# Mutating a minibinder against a gamma-butyrobetaine hydroxylase-like domain

Target sequence: MSERWPTEIRLSGDKRILTVAFDGGGRFELPAEYLRVSSPSAEVQGHSPAERKVLGGKRDVAILSVEPIGNYAVKLFFDDMHDTGIYGWDYLFDLGREYRNRWSTYLRELEERGLTRDRVTSAPAKTSHGSGGCGSGGCGCH

Starting binder sequence: SLEEALRRFLAGEASEEEVVEVAKRMVRETGEGSQEMLIIYFQLQRAVSERNPEAMMEYYERFRRLYERLQQ

Backbone model:
Amino acid sequence: MSERWPTEIRLSGDKRILTVAFDGGGRFELPAEYLRVSSPSAEVQGHSPAERKVLGGKRDVAILSVEPIGNYAVKLFFDDMHDTGIYGWDYLFDLGREYRNRWSTYLRELEERGLTRDRVTSAPAKTSHGSGGCGSGGCGCH
Amino acid sequence: SLEEALRRFLAGEASEEEVVEVAKRMVRETGEGSQEMLIIYFQLQRAVSERNPEAMMEYYERFRRLYERLQQ
């Protein structure tokens, strides 16, 4: 049973900040982007550490709704259609307490992978082929 | 109803999980207003988990009043 109980759960008007506070102390304003890229869902965390995903393109994500799960968690529904993350009270507390370290690690991980926080807008090549993808380099017919 | 689930819970006739499910459904039914409901919901669930009848009554009344307001 969790030792922490929420005393505040509030989504900002623009839906990009979730405020959570706990009895015993700790009040955190958690950006939706941060929550999204830290989702505890297996879709993000995988089934082993090697499967964990570093997600770019989430700068503008918003939380559409917050659903209670039992008495111990909330599920967050994001506007990029991610709805499988169940955030327990201890995890939310850890995310808040460790925000600066976790966020700077995330930014470093994005940079290492050549990713950014910005969404690639949608007239996409289905897959970027990279520089050598078609073997006859420079084919503009994508 | 939530009142009935809480009464049965105190009488040993319903589980905490039954109370959770009734209250959760009511939160979902309030849509946009569910954020304000969420904290009252969790405080009520805390009172239930701690078997604290006075806290259960307090948070049930706050939950019910808000639920009815949001359903209007």

The target is a gamma-butyrobetaine hydroxylase-like N-terminal domain-containing protein from Pseudomonadota. The site consists largely of strands and loops, spanning target residues E3 to L11 and S65 to V74, along with D23 and W89. The 72-residue binder meets it with its second and third helices.

All structures and binding effects described here are computed, and only experiments could confirm them. Each mutant is made from the working design, the best binder so far, and compared with it.

## Q35M and F42L

Changing Q to M at position 35 and F to L at position 42 weakens predicted binding. Both sit on the binder's third helix, where Q35 hydrogen bonds to the backbone of target L11 and F42 nestles among target P6, I9, P68, N71, V74 and W89. The mutant cannot be placed reliably. Losing either the polar amide or the broad aromatic ring could be responsible, and the starting design stays.

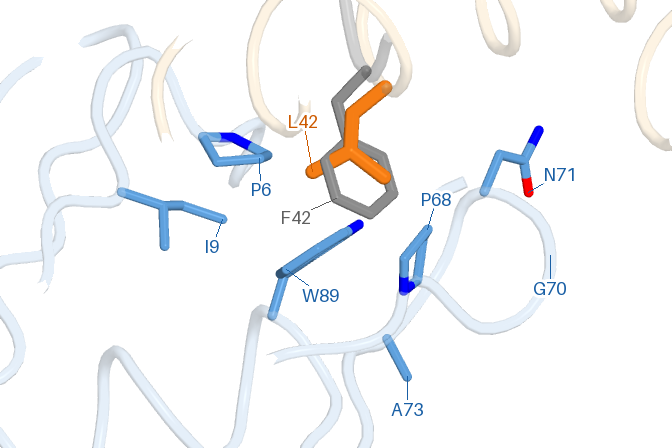
F42L, with the old side chain in gray, the new one in orange and target residues including P6, I9, P68 and W89 in blue. In every panel, a dashed line is a polar contact in that particular model; the text counts only contacts that most of the models share.

## Y41V

Predicted affinity falls sharply with Y to V at position 41. The third-helix tyrosine lies against target P68 and hydrogen bonds to the backbone of target G70. The mutant's placement is uncertain, but valine is probably too short for the first contact and has no hydroxyl for the second. Y41 is retained.

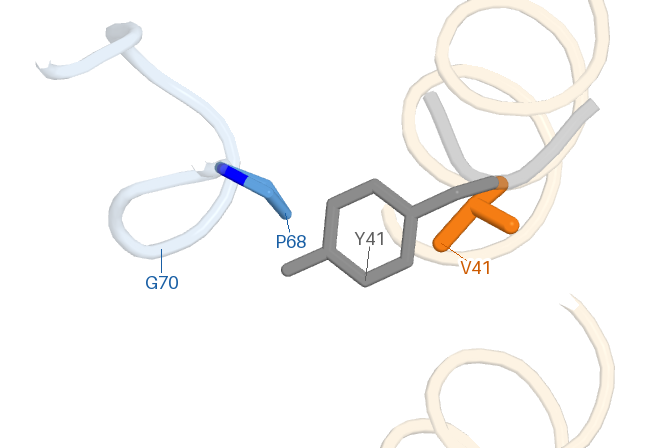
Y41V beside target P68 and G70.

## E32Y and R46Q

With E to Y at position 32 and R to Q at position 46, predicted binding is weaker. The binder's loop residue E32 only grazes target K15, whereas R46 rests on target W5 and forms a salt bridge with target D23. No dependable bound structure emerges. Removing arginine's positive charge is the likelier cause, though the pairing leaves this open, and neither mutation is kept.

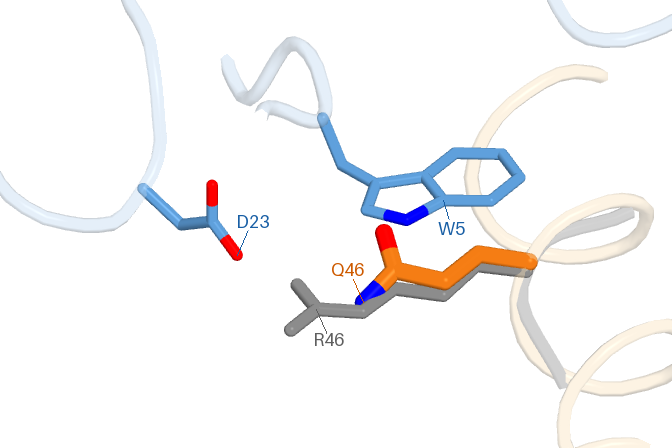
R46Q near target W5 and D23, with the mutant laid onto the earlier design's pose.

## F42L and R46Y

Combining F to L at position 42 with R to Y at position 46 gives much weaker predicted binding, again without a trustworthy arrangement. Leucine offers less surface to the hydrophobic patch around target I9 and W89, and tyrosine cannot form a salt bridge with target D23. Either loss may contribute, and the pair is discarded.

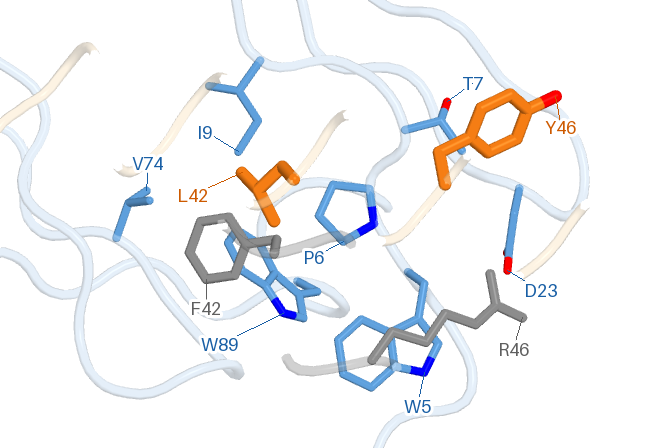
F42L and R46Y with target W5, P6, I9, D23 and W89.

## S49H

Predicted affinity rises with S to H at position 49. On the binder's third helix, serine makes only a glancing contact with target N71, while histidine lies against target W5. Its longer, flat side chain plausibly suits the exposed tryptophan ring. This mutant becomes the working design.

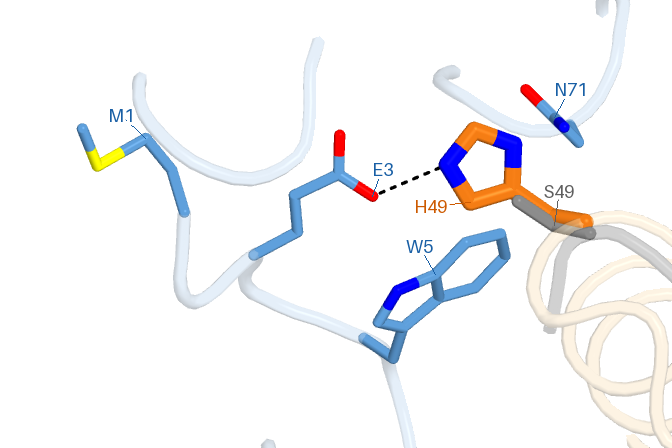
S49H with target M1, E3, W5 and N71.

## I39Y

Changing I to Y at position 39 lowers predicted affinity. In the working design, this third-helix isoleucine lies along target P6, T7, E8 and I9. Tyrosine touches only T7, and binder K24 loses contact with target P68. A bulky ring may fit poorly against this strand, and the mutation is dropped.

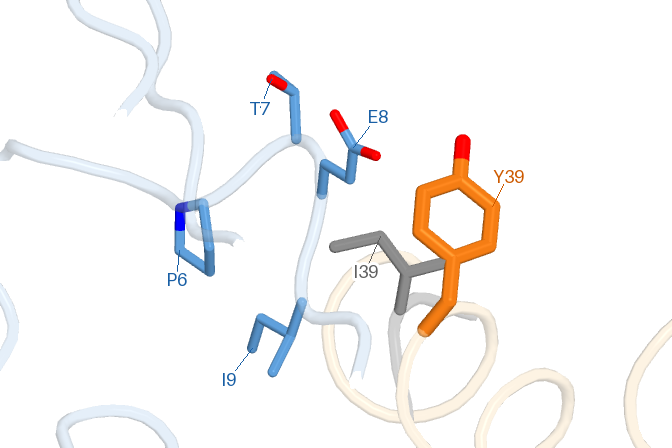
I39Y alongside target P6, T7, E8 and I9.

## Q45R

Predicted binding is far weaker with Q to R at position 45. The third-helix glutamine sits against target N71, and the arginine mutant has no reliable placement. Extra length or positive charge may be hard to accommodate beside this target loop. Q45 stays.

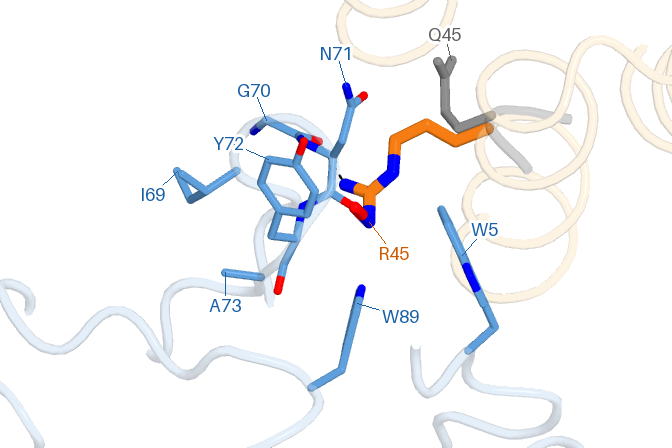
Q45R with target G70, N71, Y72 and W89.

## K24V and Q35K

K to V at position 24, together with Q to K at position 35, leaves predicted affinity about the same. On the second helix, valine gives up lysine's salt bridge to target E67 and its contact with target P68. Binder Q35 by now rests on target R10, and K35 touches both R10 and L11. The effects may cancel, or both may be small. The working design is unchanged.

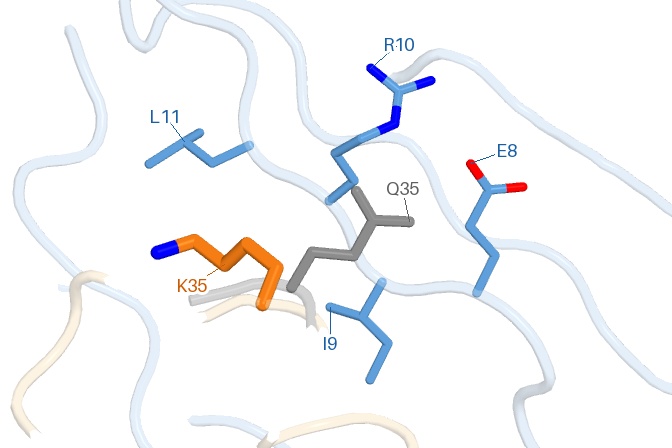
Q35K near target E8, I9, R10 and L11.

## E32K and L38M

Predicted affinity falls with E to K at position 32 and L to M at position 38. Binder E32 has no persistent partner, and K32 merely brushes target S65 and F77. On the third helix, methionine keeps leucine's contacts with target I9 and V66 but loses P68. Branched leucine may fill this space better, although the mutations are not tested separately. Neither is carried forward.

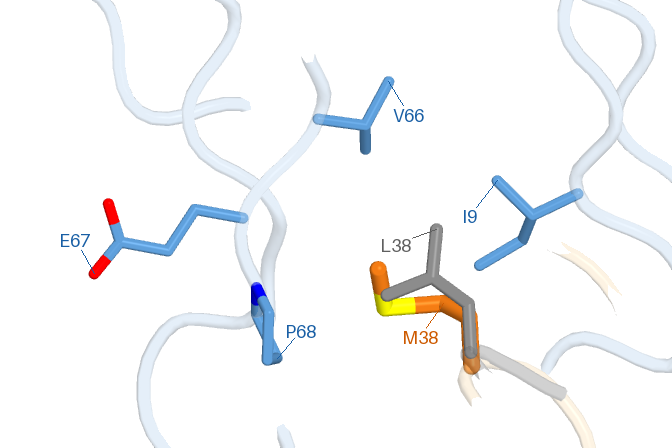
L38M among target I9, V66, E67 and P68.

## K24F and R46Y

The mutant with K to F at position 24 and R to Y at position 46 has weaker predicted binding. It removes the positive charges that pair with target E67 and D23, and its bound position is unresolved. Since the earlier mutant lacking K24 holds level, suspicion falls more on position 46, though phenylalanine could bring problems of its own. Both mutations are set aside.

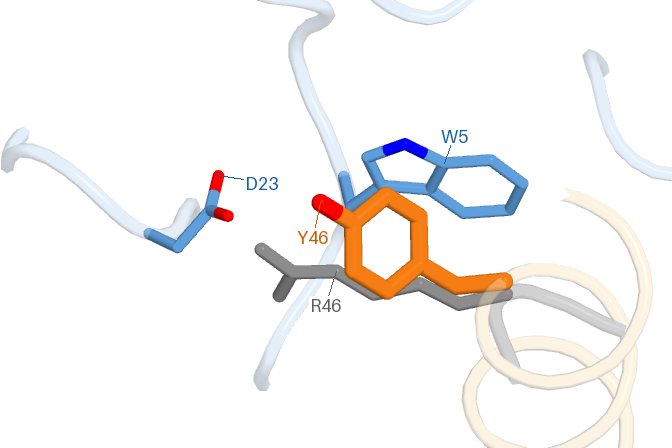
R46Y near target W5 and D23, with the mutant laid onto the earlier design's pose.

## G33N and Q35D

G to N at position 33 and Q to D at position 35 together strengthen predicted binding. The binder's loop glycine has no lasting contact, but asparagine touches target V66 and hydrogen bonds to its backbone. D35 keeps glutamine's contact with target R10 and adds a hydrogen bond to the L11 backbone. Short polar side chains seem suited to these exposed backbone groups, and aspartate's charge may complement R10. The credit cannot be divided, and both join the working design.

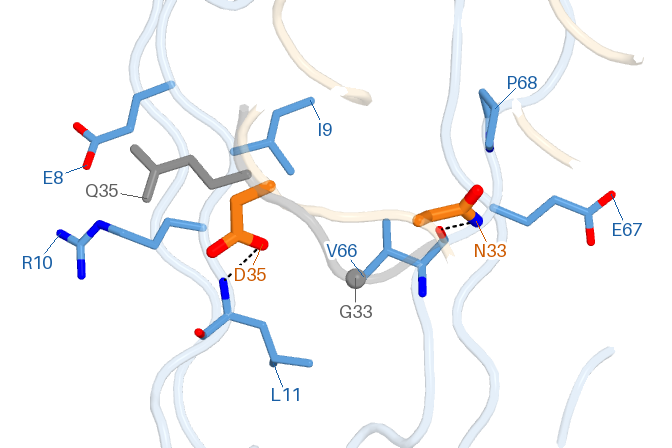
G33N and Q35D with target R10, L11, V66 and E67.

## V20A

With V to A at position 20, predicted affinity rises. Both residues meet target G70 from the second helix, so the smaller one may simply allow a more comfortable approach. The contacts do not explain the gain: binder N33 and Q43 actually lose their hydrogen bonds to the backbone of target V66 and P6, respectively. A20 is carried forward.

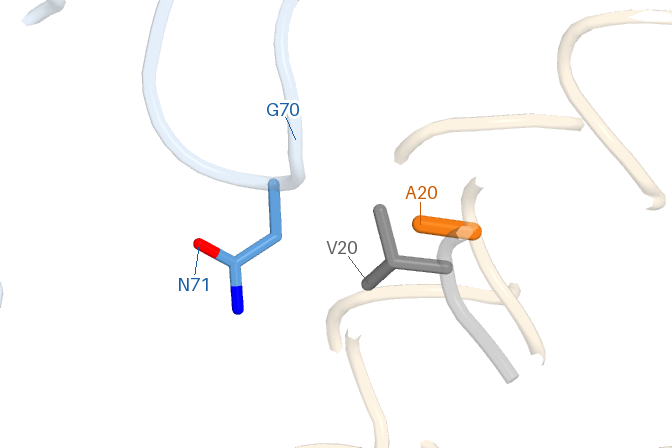
V20A beside target G70 and N71.

## A20S and Y41M

Predicted affinity drops steeply with A to S at position 20 and Y to M at position 41, and the mutant cannot be positioned with confidence. Serine adds polarity where alanine meets target G70, while methionine lacks the ring and hydroxyl that engage target P68 and G70. The earlier valine result suggests that losing tyrosine could be enough. The pair is rejected.

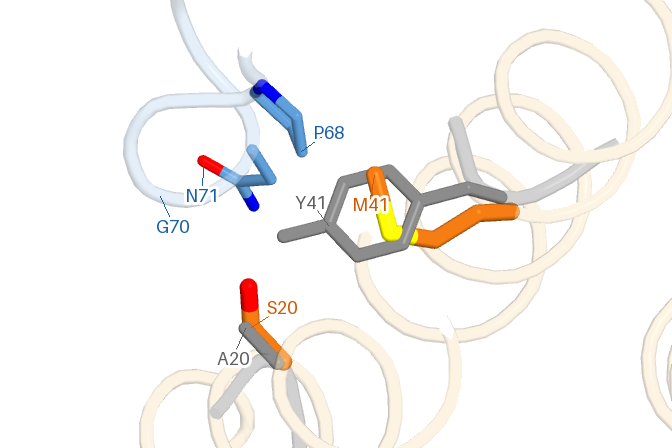
A20S and Y41M around target P68, G70 and N71.

## I39R and F42M

Changing I to R at position 39 and F to M at position 42 makes predicted binding much weaker. Arginine gives up isoleucine's hold on the target strand and only skims T7. Methionine keeps target P6 and W89 but loses I9, P68, N71 and V74. Binder K24 regains target P68, yet the likely cost of an underfilled hydrophobic patch and a poorly seated charge is greater. Neither mutation is kept.

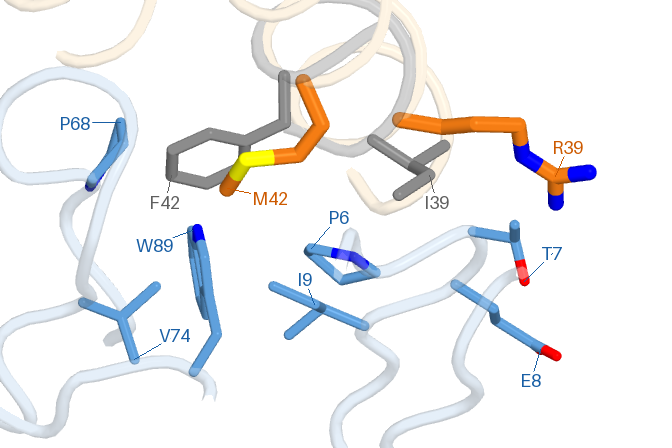
I39R and F42M with target P6, T7, I9, P68 and W89.

## I39L and M57R

Predicted binding is stronger with I to L at position 39 and M to R at position 57. Leucine keeps target T7 and E8 but loses P6 and I9. Position 57, on the fourth helix, has no sustained target contact before or after. The contacts therefore do not account for the gain. Leucine's greater preference for helices might help, as might an indirect effect of arginine. Both enter the working design.

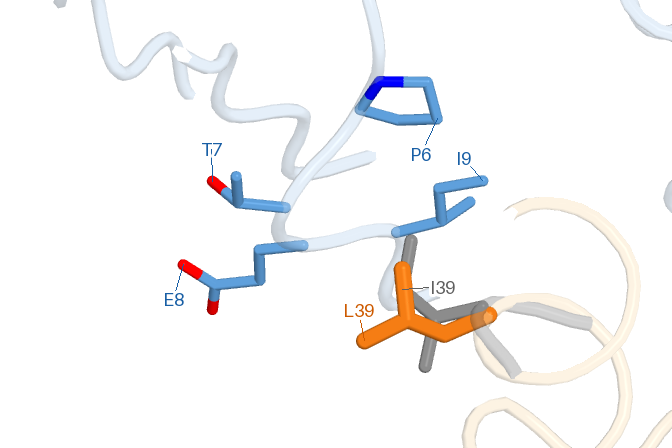
I39L along target P6, T7, E8 and I9.

## Q45M

Q to M at position 45 makes little difference to predicted affinity. Methionine touches target N71 just as glutamine does, while binder K24 picks up target P68 and binder Y41 leans against target G70. Set beside the arginine result, this suggests that an uncharged side chain of similar size is enough. The working design keeps Q45.

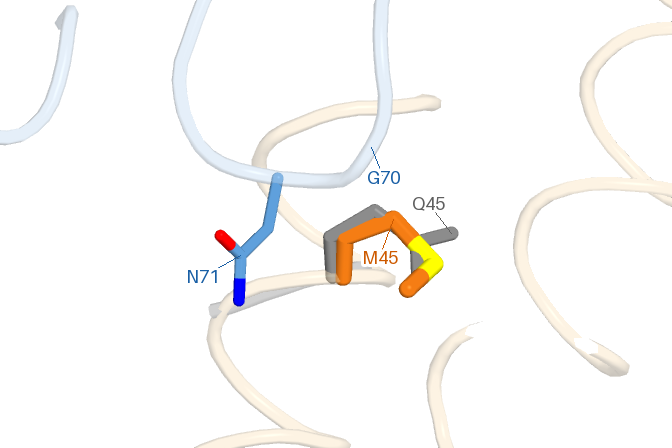
Q45M beside target G70 and N71.

## M37L

Predicted affinity is essentially unchanged by M to L at position 37. Although this position is on the third helix, neither residue makes steady contact with the target, which probably explains why the hydrophobic swap is tolerated. M37 remains.

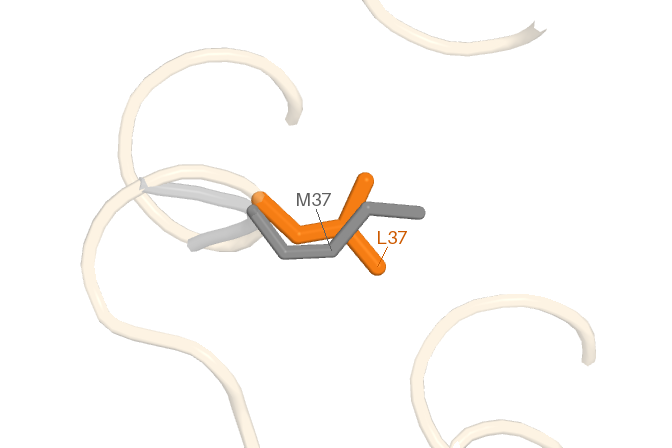
M37L, with no target residue close enough to be drawn.

## What the target wants from a binder

The best design carries V20A, G33N, Q35D, I39L, S49H and M57R. Its predicted binding is far stronger than that of the starting design, and its interface is modelled with confidence.

Final binder sequence: SLEEALRRFLAGEASEEEVAEVAKRMVRETGENSDEMLLIYFQLQRAVHERNPEAMREYYERFRRLYERLQQ

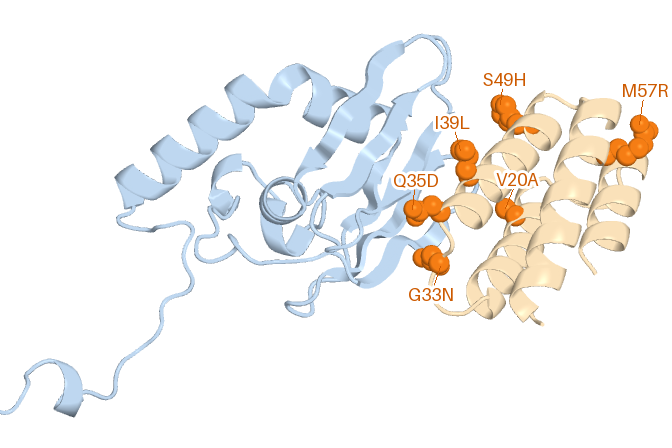
The final complex, with the target in pale blue, the binder in pale orange and side chains that differ from the start as orange spheres.

At the center, the predictions favor aromatic and aliphatic side chains on the third helix. Binder F42 covers the patch around target I9 and W89, L38 meets target I9, V66 and P68, and Y41 combines a ring against target P68 with a hydrogen bond to the G70 backbone. Leucine suits position 39, alanine suits position 20, and position 45 accepts uncharged glutamine or methionine.

Around the edge, they favor well-placed polar groups. In the final model, binder N33 again hydrogen bonds to the backbone of target V66, and D35 to that of L11. Binder R46 pairs with target D23, while H49 rests on target W5 and hydrogen bonds to E3. Binder K24 and R28 form salt bridges with target E67, though K24 appears less essential.

The clearest things to avoid, by these predictions, are a small residue at position 41, tyrosine at 39 and arginine at 45. Every mutant that replaces F42, R46 or L38 also has weaker predicted binding, so these are worth preserving, although none is changed on its own.